# Designing a helical minibinder for ATP synthase subunit delta

A glutamate stands out on our target, ATP synthase subunit delta from Bacillales: the binder's tryptophan rests against it while arginines pair with its negative charge. It lies at the edge of a mostly helical site rich in leucine and valine.

Target sequence: MSKSTAAQRYAIALFELAQQKNELQSVENDLRELKVVWNGNKDLKTLFTSPKLSLDKKKELIREVFANANPIVINTLLVLIDKKRLSEVSDIISEFMTLSNEAQGIAEAKVYTTRDLTEEERASVSSVFAKNVGKQSLRIQNIVDPSIIGGIRVQIGNRIYDSTLSTKLDRLKRNLIG

Starting binder, 66 residues: SSEEEELRLLFELSEIMKEGQEEIRRAKAQGASKEEIERLLDEYLSEFAKVLAELWNLRRARRARQ

The predicted pose of the binder on its target:
Amino acid sequence: MSKSTAAQRYAIALFELAQQKNELQSVENDLRELKVVWNGNKDLKTLFTSPKLSLDKKKELIREVFANANPIVINTLLVLIDKKRLSEVSDIISEFMTLSNEAQGIAEAKVYTTRDLTEEERASVSSVFAKNVGKQSLRIQNIVDPSIIGGIRVQIGNRIYDSTLSTKLDRLKRNLIG
Amino acid sequence: SSEEEELRLLFELSEIMKEGQEEIRRAKAQGASKEEIERLLDEYLSEFAKVLAELWNLRRARRARQ
């Protein structure tokens, strides 16, 4: 329970602004890529948290690097620089994604398979297992793992479904209809 | 491939920071002025920004194809 109250407040404000302007998807897409870039580059974090660079230099870099990002995202980064909270950007993005998923009825899912899922297979997995967790759809991260037992495993939060469990769900569904 | 290009860019970012900081340390040891140190800093930060922007654009383009 050590989440920053400020990170939550920034995420809520960012989400409400993106929603009001009907730009939620564009903002989501940029934030997902920003999180990967931010988390994947140690030198980037060191540079932007260093007191050796002035706030003006940091802002100049943000405007140059992210010139084609959604302006809502750019402006959020500039505000975080002014408040000296840019180190919280990954947490802010995570909170934003939670809010966005809840509003869209999306559950995040890790789907382990021995080979890549086709688009049809992804749609089938989403349709079946989103219903099991009371959601409209899944955002699937397909992880290829040749060692998985049964050929497929679906993880949604704390729930785990494998080939044997899927068979049981299909049987139960048929029993309820019949 | 796009994944090979991403790894190249990540490696390049690390090298730019390392080389830039080394150049500044060397210049300080040789008695460079404060203005020359700031110029060296600006030069390597500009190079870092160019490569980082390339990485950002590569990732956005990849997402757009999905």

Every structure and change in binding described here is a computed prediction, with no measurement behind it.

The binder begins by engaging mainly through helix 2. Its L45, F48, L52 and L55 cover a hydrophobic strip that includes target V37, L44, L47 and V65. Farther along, binder W56, R59 and R63 gather around that glutamate, target E33. Each trial modifies the running best and is compared with it.

## Trial 1

Q: What happens when R60->K exchanges one positive side chain for another on helix 2?

A: The variant ranks higher and becomes the running best. Arginine forms a salt bridge with target D30 and a hydrogen bond to the backbone of target N68. Lysine keeps the bridge and rests against N68. The charge pairing survives, but these contacts do not explain the advantage.

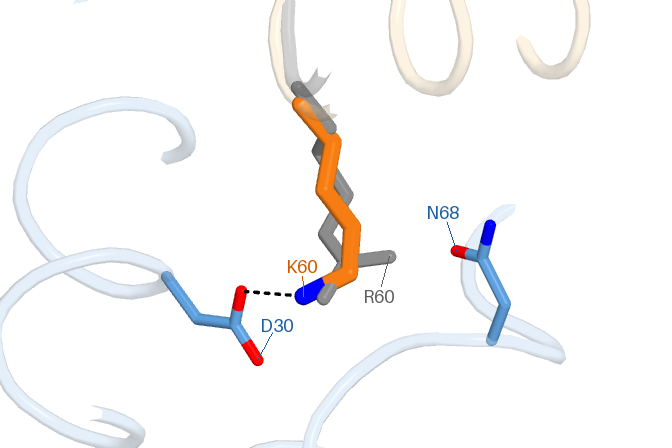
R60->K beside target D30 and N68, with the old side chain gray, the new one orange and target residues blue. The close-ups each come from a single predicted structure, whose polar contacts are dashed; only those that persist from model to model count as bonds in the text.

## Trial 2

Q: How does a charge reversal on helix 2, D42->K, fare?

A: It is predicted to be neutral, so D42 stays. The salt bridge to target K57 disappears, lysine finds no lasting partner, and binder A49 loses touch with target E64. The bridge seems dispensable, perhaps because water competes well for exposed charges.

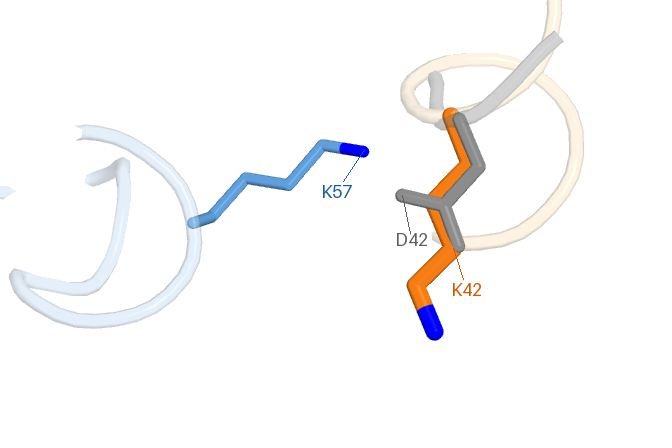
D42->K with target K57.

## Trial 3

Q: Methionine is long and flexible like lysine, but uncharged. What does K60->M do?

A: It ranks lower, and lysine is retained. Methionine leans on target E33, giving up the bridge to target D30 and the contact with N68. Binder R63 picks up D30, while binder A49 and A53 lose their packing against target E64 and V65. The replacement bridge apparently cannot make up for these losses.

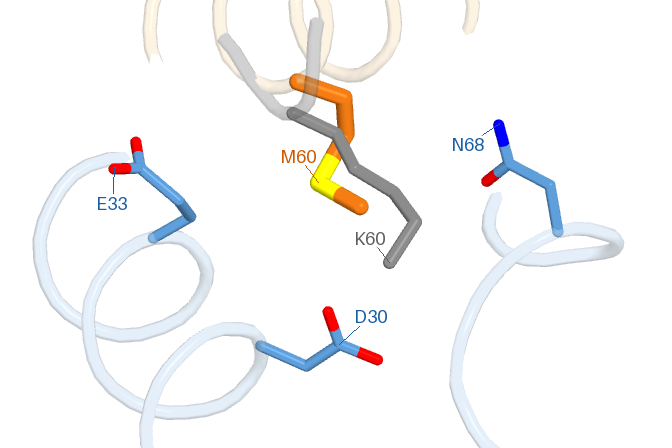
K60->M with target D30, E33 and N68.

## Trial 4

Q: What follows from F48->N, midway along helix 2?

A: The substitution is predicted to be strongly deleterious and is dropped. Phenylalanine lies against target L44 and L47, whereas the asparagine variant cannot be placed reliably on the target. A small polar amide is probably a poor cover for these leucines.

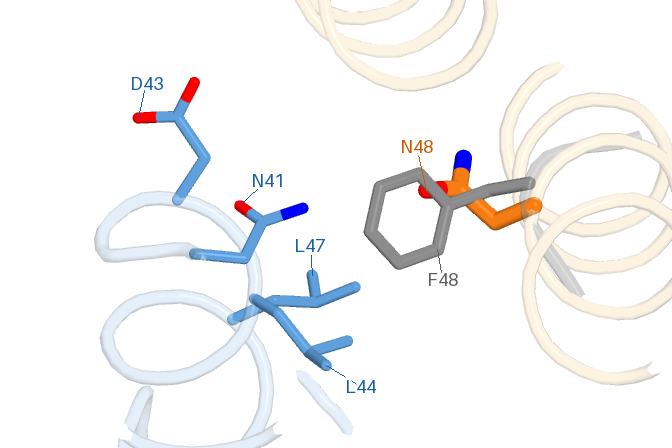
F48->N with target N41, D43, L44 and L47.

## Trial 5

Q: L52->I swaps a helix 2 leucine for its isomer. Does that matter?

A: The variant ranks far lower, so L52 remains. Leucine fits against target L44 and V65; with isoleucine, no convincing binding arrangement emerges. Both are hydrophobic, which points to shape: isoleucine branches next to the backbone and may fit this space, or the helix, less comfortably.

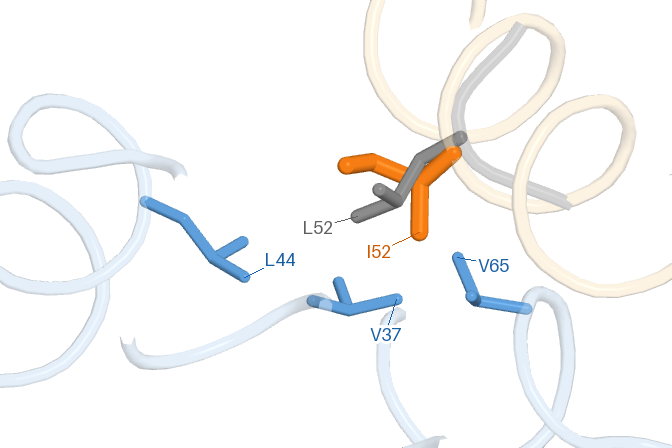
L52->I with target V37, L44 and V65.

## Trial 6

Q: Suppose K60->Y installs an aromatic ring. What then?

A: We expect a much weaker binder, and the running best stands. Lysine's contacts with target D30 and N68 give way to a complex too uncertain to interpret. Tyrosine is bulky and cannot form the salt bridge, and either property could contribute.

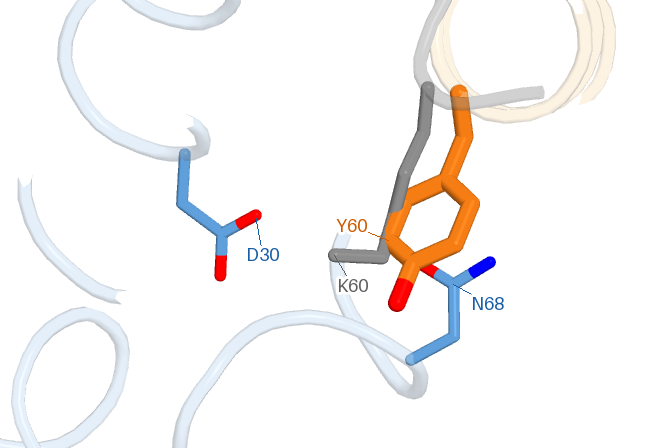
K60->Y with target D30 and N68.

## Trial 7

Q: What about a negative charge at the same position, K60->E?

A: This is computed to be highly unfavorable and is set aside. Lysine pairs with target D30, but the glutamate variant has no dependable placement. Repulsion from target D30 and E33 is a plausible cause. Both positive residues outrank methionine, tyrosine and glutamate here, suggesting that charge matters.

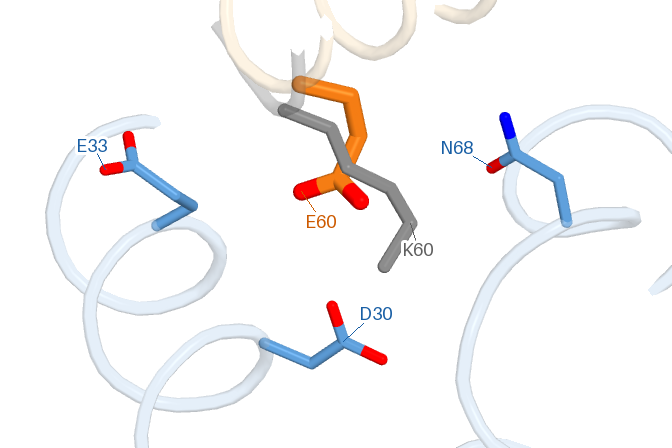
K60->E laid onto the earlier design's pose, with target D30, E33 and N68.

## Trial 8

Q: A53->R puts a long, charged side chain on helix 2. Which way does the ranking go?

A: Upward: the substitution is predicted to be beneficial and joins K60 in the running best. Arginine touches target V65, just as alanine does. Its hydrocarbon stem may cover the valine better, and its charge may suit nearby target E64, although no salt bridge appears.

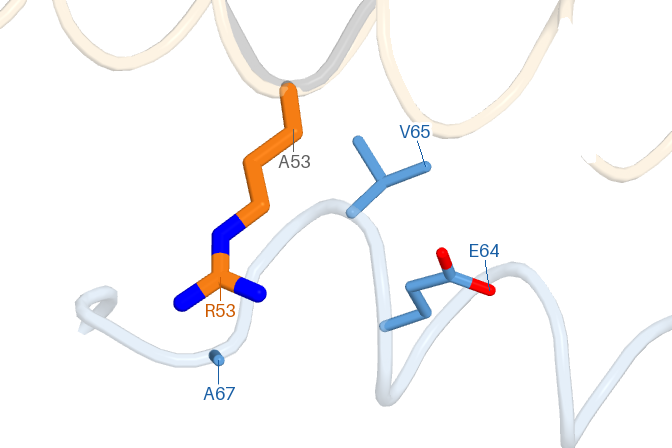
A53->R with target E64, V65 and A67.

## Trial 9

Q: What is the effect of removing a methyl group from helix 2 with A49->G?

A: The design ranks about the same, and A49 is kept. Alanine sits against target E64, while glycine only grazes target L61 and V65. Binder F48 gains a contact with target D43. The methyl group seems to contribute little on balance.

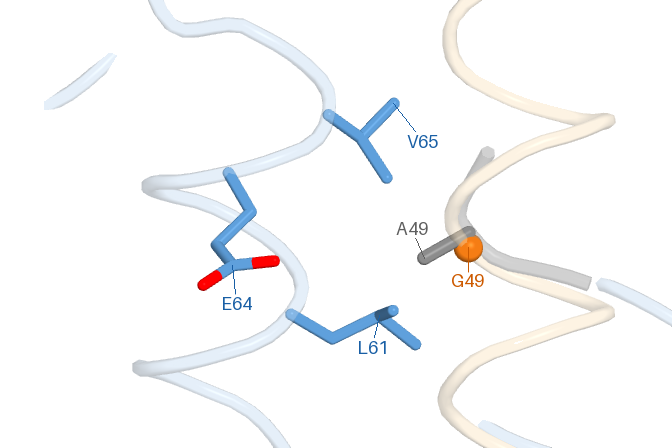
A49->G with target L61, E64 and V65.

## Trial 10

Q: And if that side chain grows instead, with A49->Y?

A: The result is computed to be very unfavorable, so alanine stays. Tyrosine keeps the contact with target E64 and adds target L61, so the contacts alone do not explain the drop. Since glycine and alanine are both tolerated, a large ring may crowd the interface.

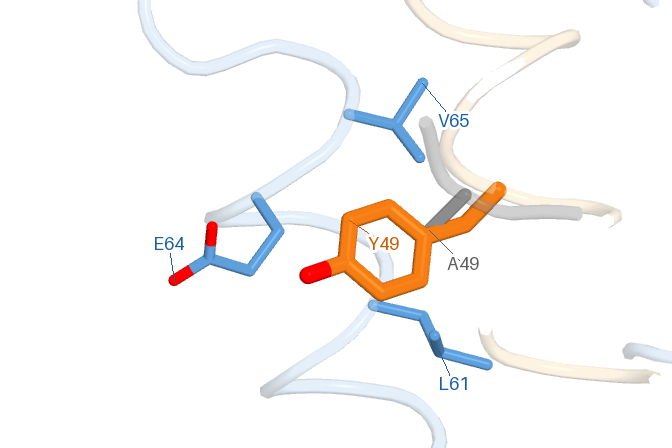
A49->Y with target L61, E64 and V65.

## Trial 11

Q: Turning to helix 1, what does M17->Y bring?

A: It is predicted to be neutral and is not adopted here. Methionine touches target D43, and tyrosine reaches both D43 and target L47. A broader footprint does not automatically raise predicted affinity.

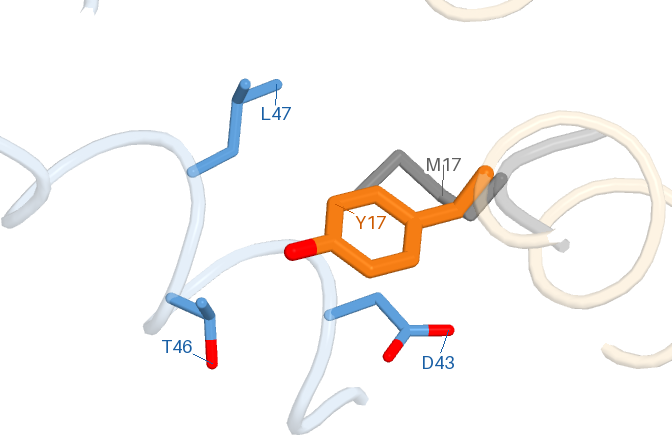
M17->Y with target D43, T46 and L47.

## Trial 12

Q: How does S14->V + F48->R + K50->L, spanning both helices, compare?

A: It ranks far lower and is discarded. Beforehand, binder S14 and K50 merely brush target D43 and E64, respectively, while binder F48 covers target L44 and L47. Afterward, the binder's position is unresolved. Forcing a charge onto those leucines is a likely cause, consistent with trial 4, but the substitutions are not tested separately.

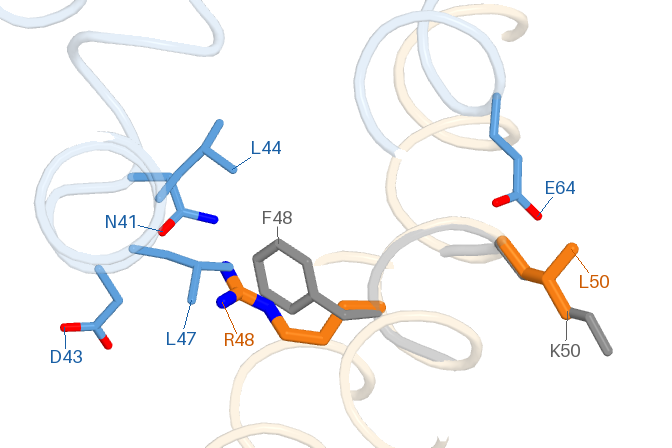
F48->R and K50->L with target N41, D43, L44, L47 and E64.

## Trial 13

Q: M17->N + L41->W + W56->A alters helix 1 while adding one tryptophan to helix 2 and removing another. What should we expect?

A: A far weaker binder is predicted, and none of these is kept. In the running best, binder M17 touches target D43, and L41 skims target L53. Binder W56 spreads across target D30, E33, L34, F66 and A69 and hydrogen-bonds to N68. The variant yields no trustworthy complex. Losing that broad ring is the natural suspect, though its effect is not isolated.

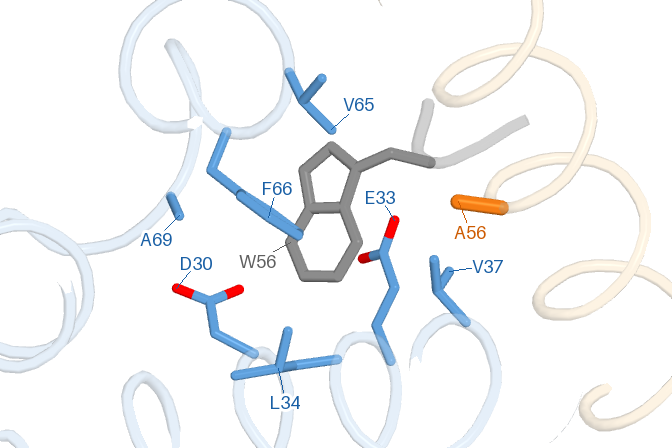
W56->A with target D30, E33, L34, V37, V65, F66 and A69.

## Trial 14

Q: What comes of L10->F + M17->Y + K18->R, all on helix 1?

A: The combination is expected to be a stronger binder, and all three enter the running best. Where leucine has no stable contact, F10 lies against target V37, G40 and N41, with a backbone hydrogen bond to N41. Binder Y17 adds target L47 to the existing D43 contact, and position 18 remains without a steady partner. The binder's unchanged S14 gains hydrogen bonds to target N41 and D43.

Because M17->Y alone is predicted to be neutral, the F10 ring is a plausible source of the gain, but R18 or cooperation among the three may contribute.

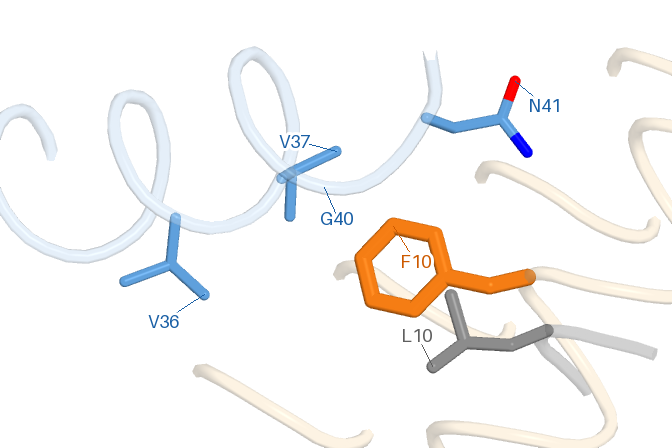
L10->F with target V36, V37, G40 and N41.

## Trial 15

Q: L13->A shortens another helix 1 side chain. How does the design respond?

A: It ranks much lower, so L13 is retained. Either residue makes only glancing contact with target N41. However, binder F10 loses its packing against target V37 and N41 and its backbone hydrogen bond, which new contacts by binder L45 and F48 do not offset. L13 may therefore act as a support that holds helix 1 in position.

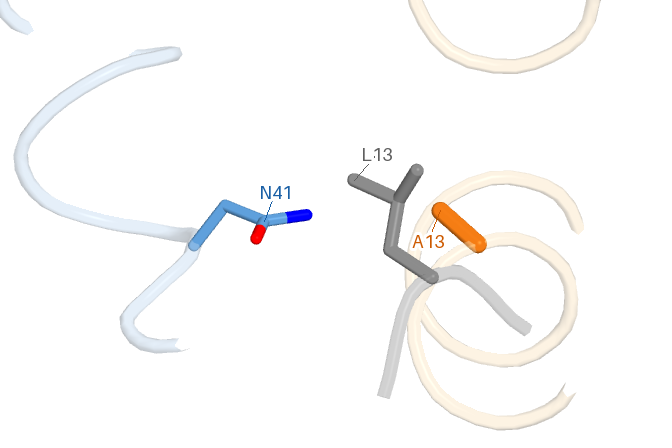
L13->A with target N41.

## Trial 16

Q: What if F10->W + E38->N + R63->E enlarges the helix 1 ring and changes two charges on helix 2?

A: The set is predicted to be strongly deleterious and is not carried forward. Binder W10 keeps phenylalanine's packing partners but lacks the backbone hydrogen bond. Binder N38 gives up glutamate's bridge to target K57. At position 63, arginine's contacts with target N29 and R32 and its bridge to E33 vanish, leaving glutamate against glutamate. Binder S14, L45 and L55 lose contacts too. Charge repulsion may contribute, but no single substitution can be blamed.

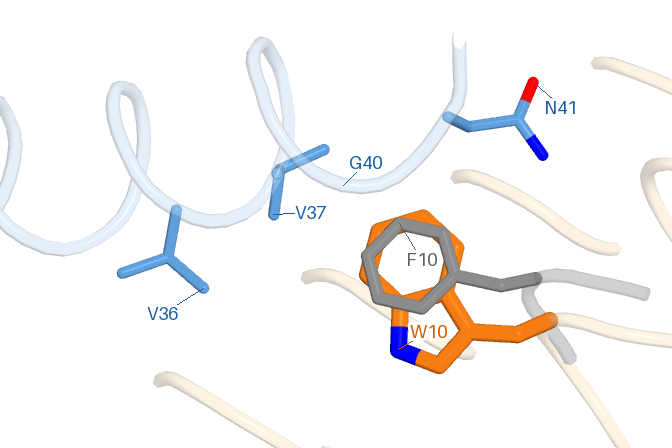
F10->W with target V36, V37, G40 and N41.

## Trial 17

Q: What does L7->R do near the start of helix 1?

A: It is computed to be neutral, leaving the running best unchanged. Neither leucine nor arginine holds a contact with the target, which probably explains the indifference.

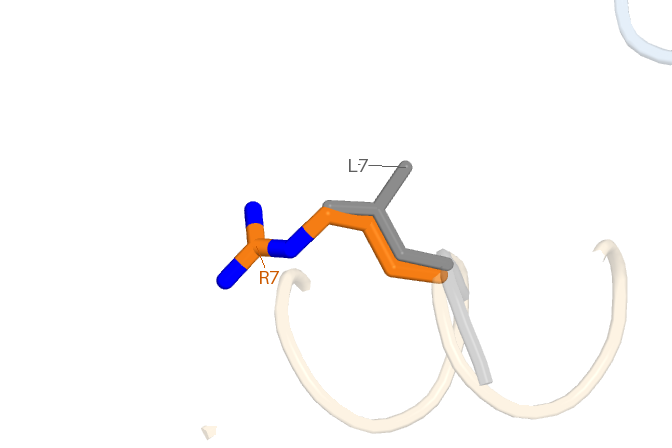
L7->R, with no target residue close enough to be drawn.

## What this target wants

The overall best design comes from trial 14 and carries L10->F + M17->Y + K18->R + A53->R + R60->K. It ranks far higher than the start, and its interface is predicted with confidence.

Final sequence: SSEEEELRLFFELSEIYREGQEEIRRAKAQGASKEEIERLLDEYLSEFAKVLRELWNLRKARRARQ

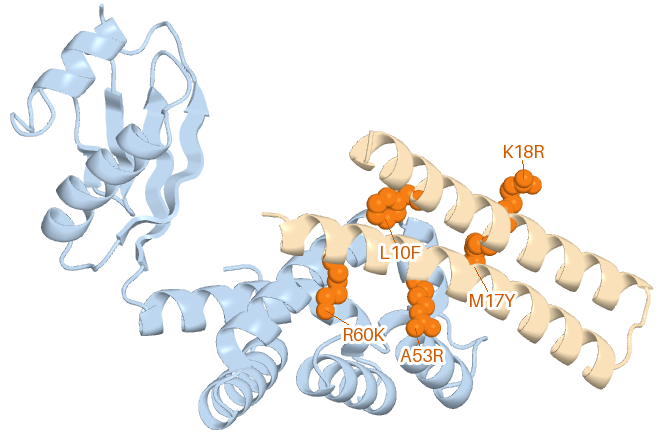
The whole final complex, with the target pale blue, the binder pale orange and side chains that differ from the start as orange spheres.

At the center, the predictions favor well-shaped hydrophobic side chains: binder F48 over target L44 and L47, and binder L52 against target L44 and V65. They also support keeping the broad W56 ring beside target L34 and F66, although that evidence comes from a combined trial. Binder position 49 is best kept small, while position 53 benefits from arginine.

At the acidic edge, the predictions favor positive charge. Lysine is the best residue tried at binder position 60, where in the final model it pairs with target D30 and hydrogen-bonds to the backbone of N68. Binder R59 and R63 pair with target E33. The bridge from binder D42 to target K57 appears less important.

On helix 1, the favored arrangement has binder F10 against target V37, G40 and N41, binder S14 and Y17 beside target D43, and binder L13 preserved despite its minimal contact. The predictions argue against a polar residue at binder position 48, a large ring at 49, isoleucine at 52, alanine at 13, and loss of the positive charge at 60.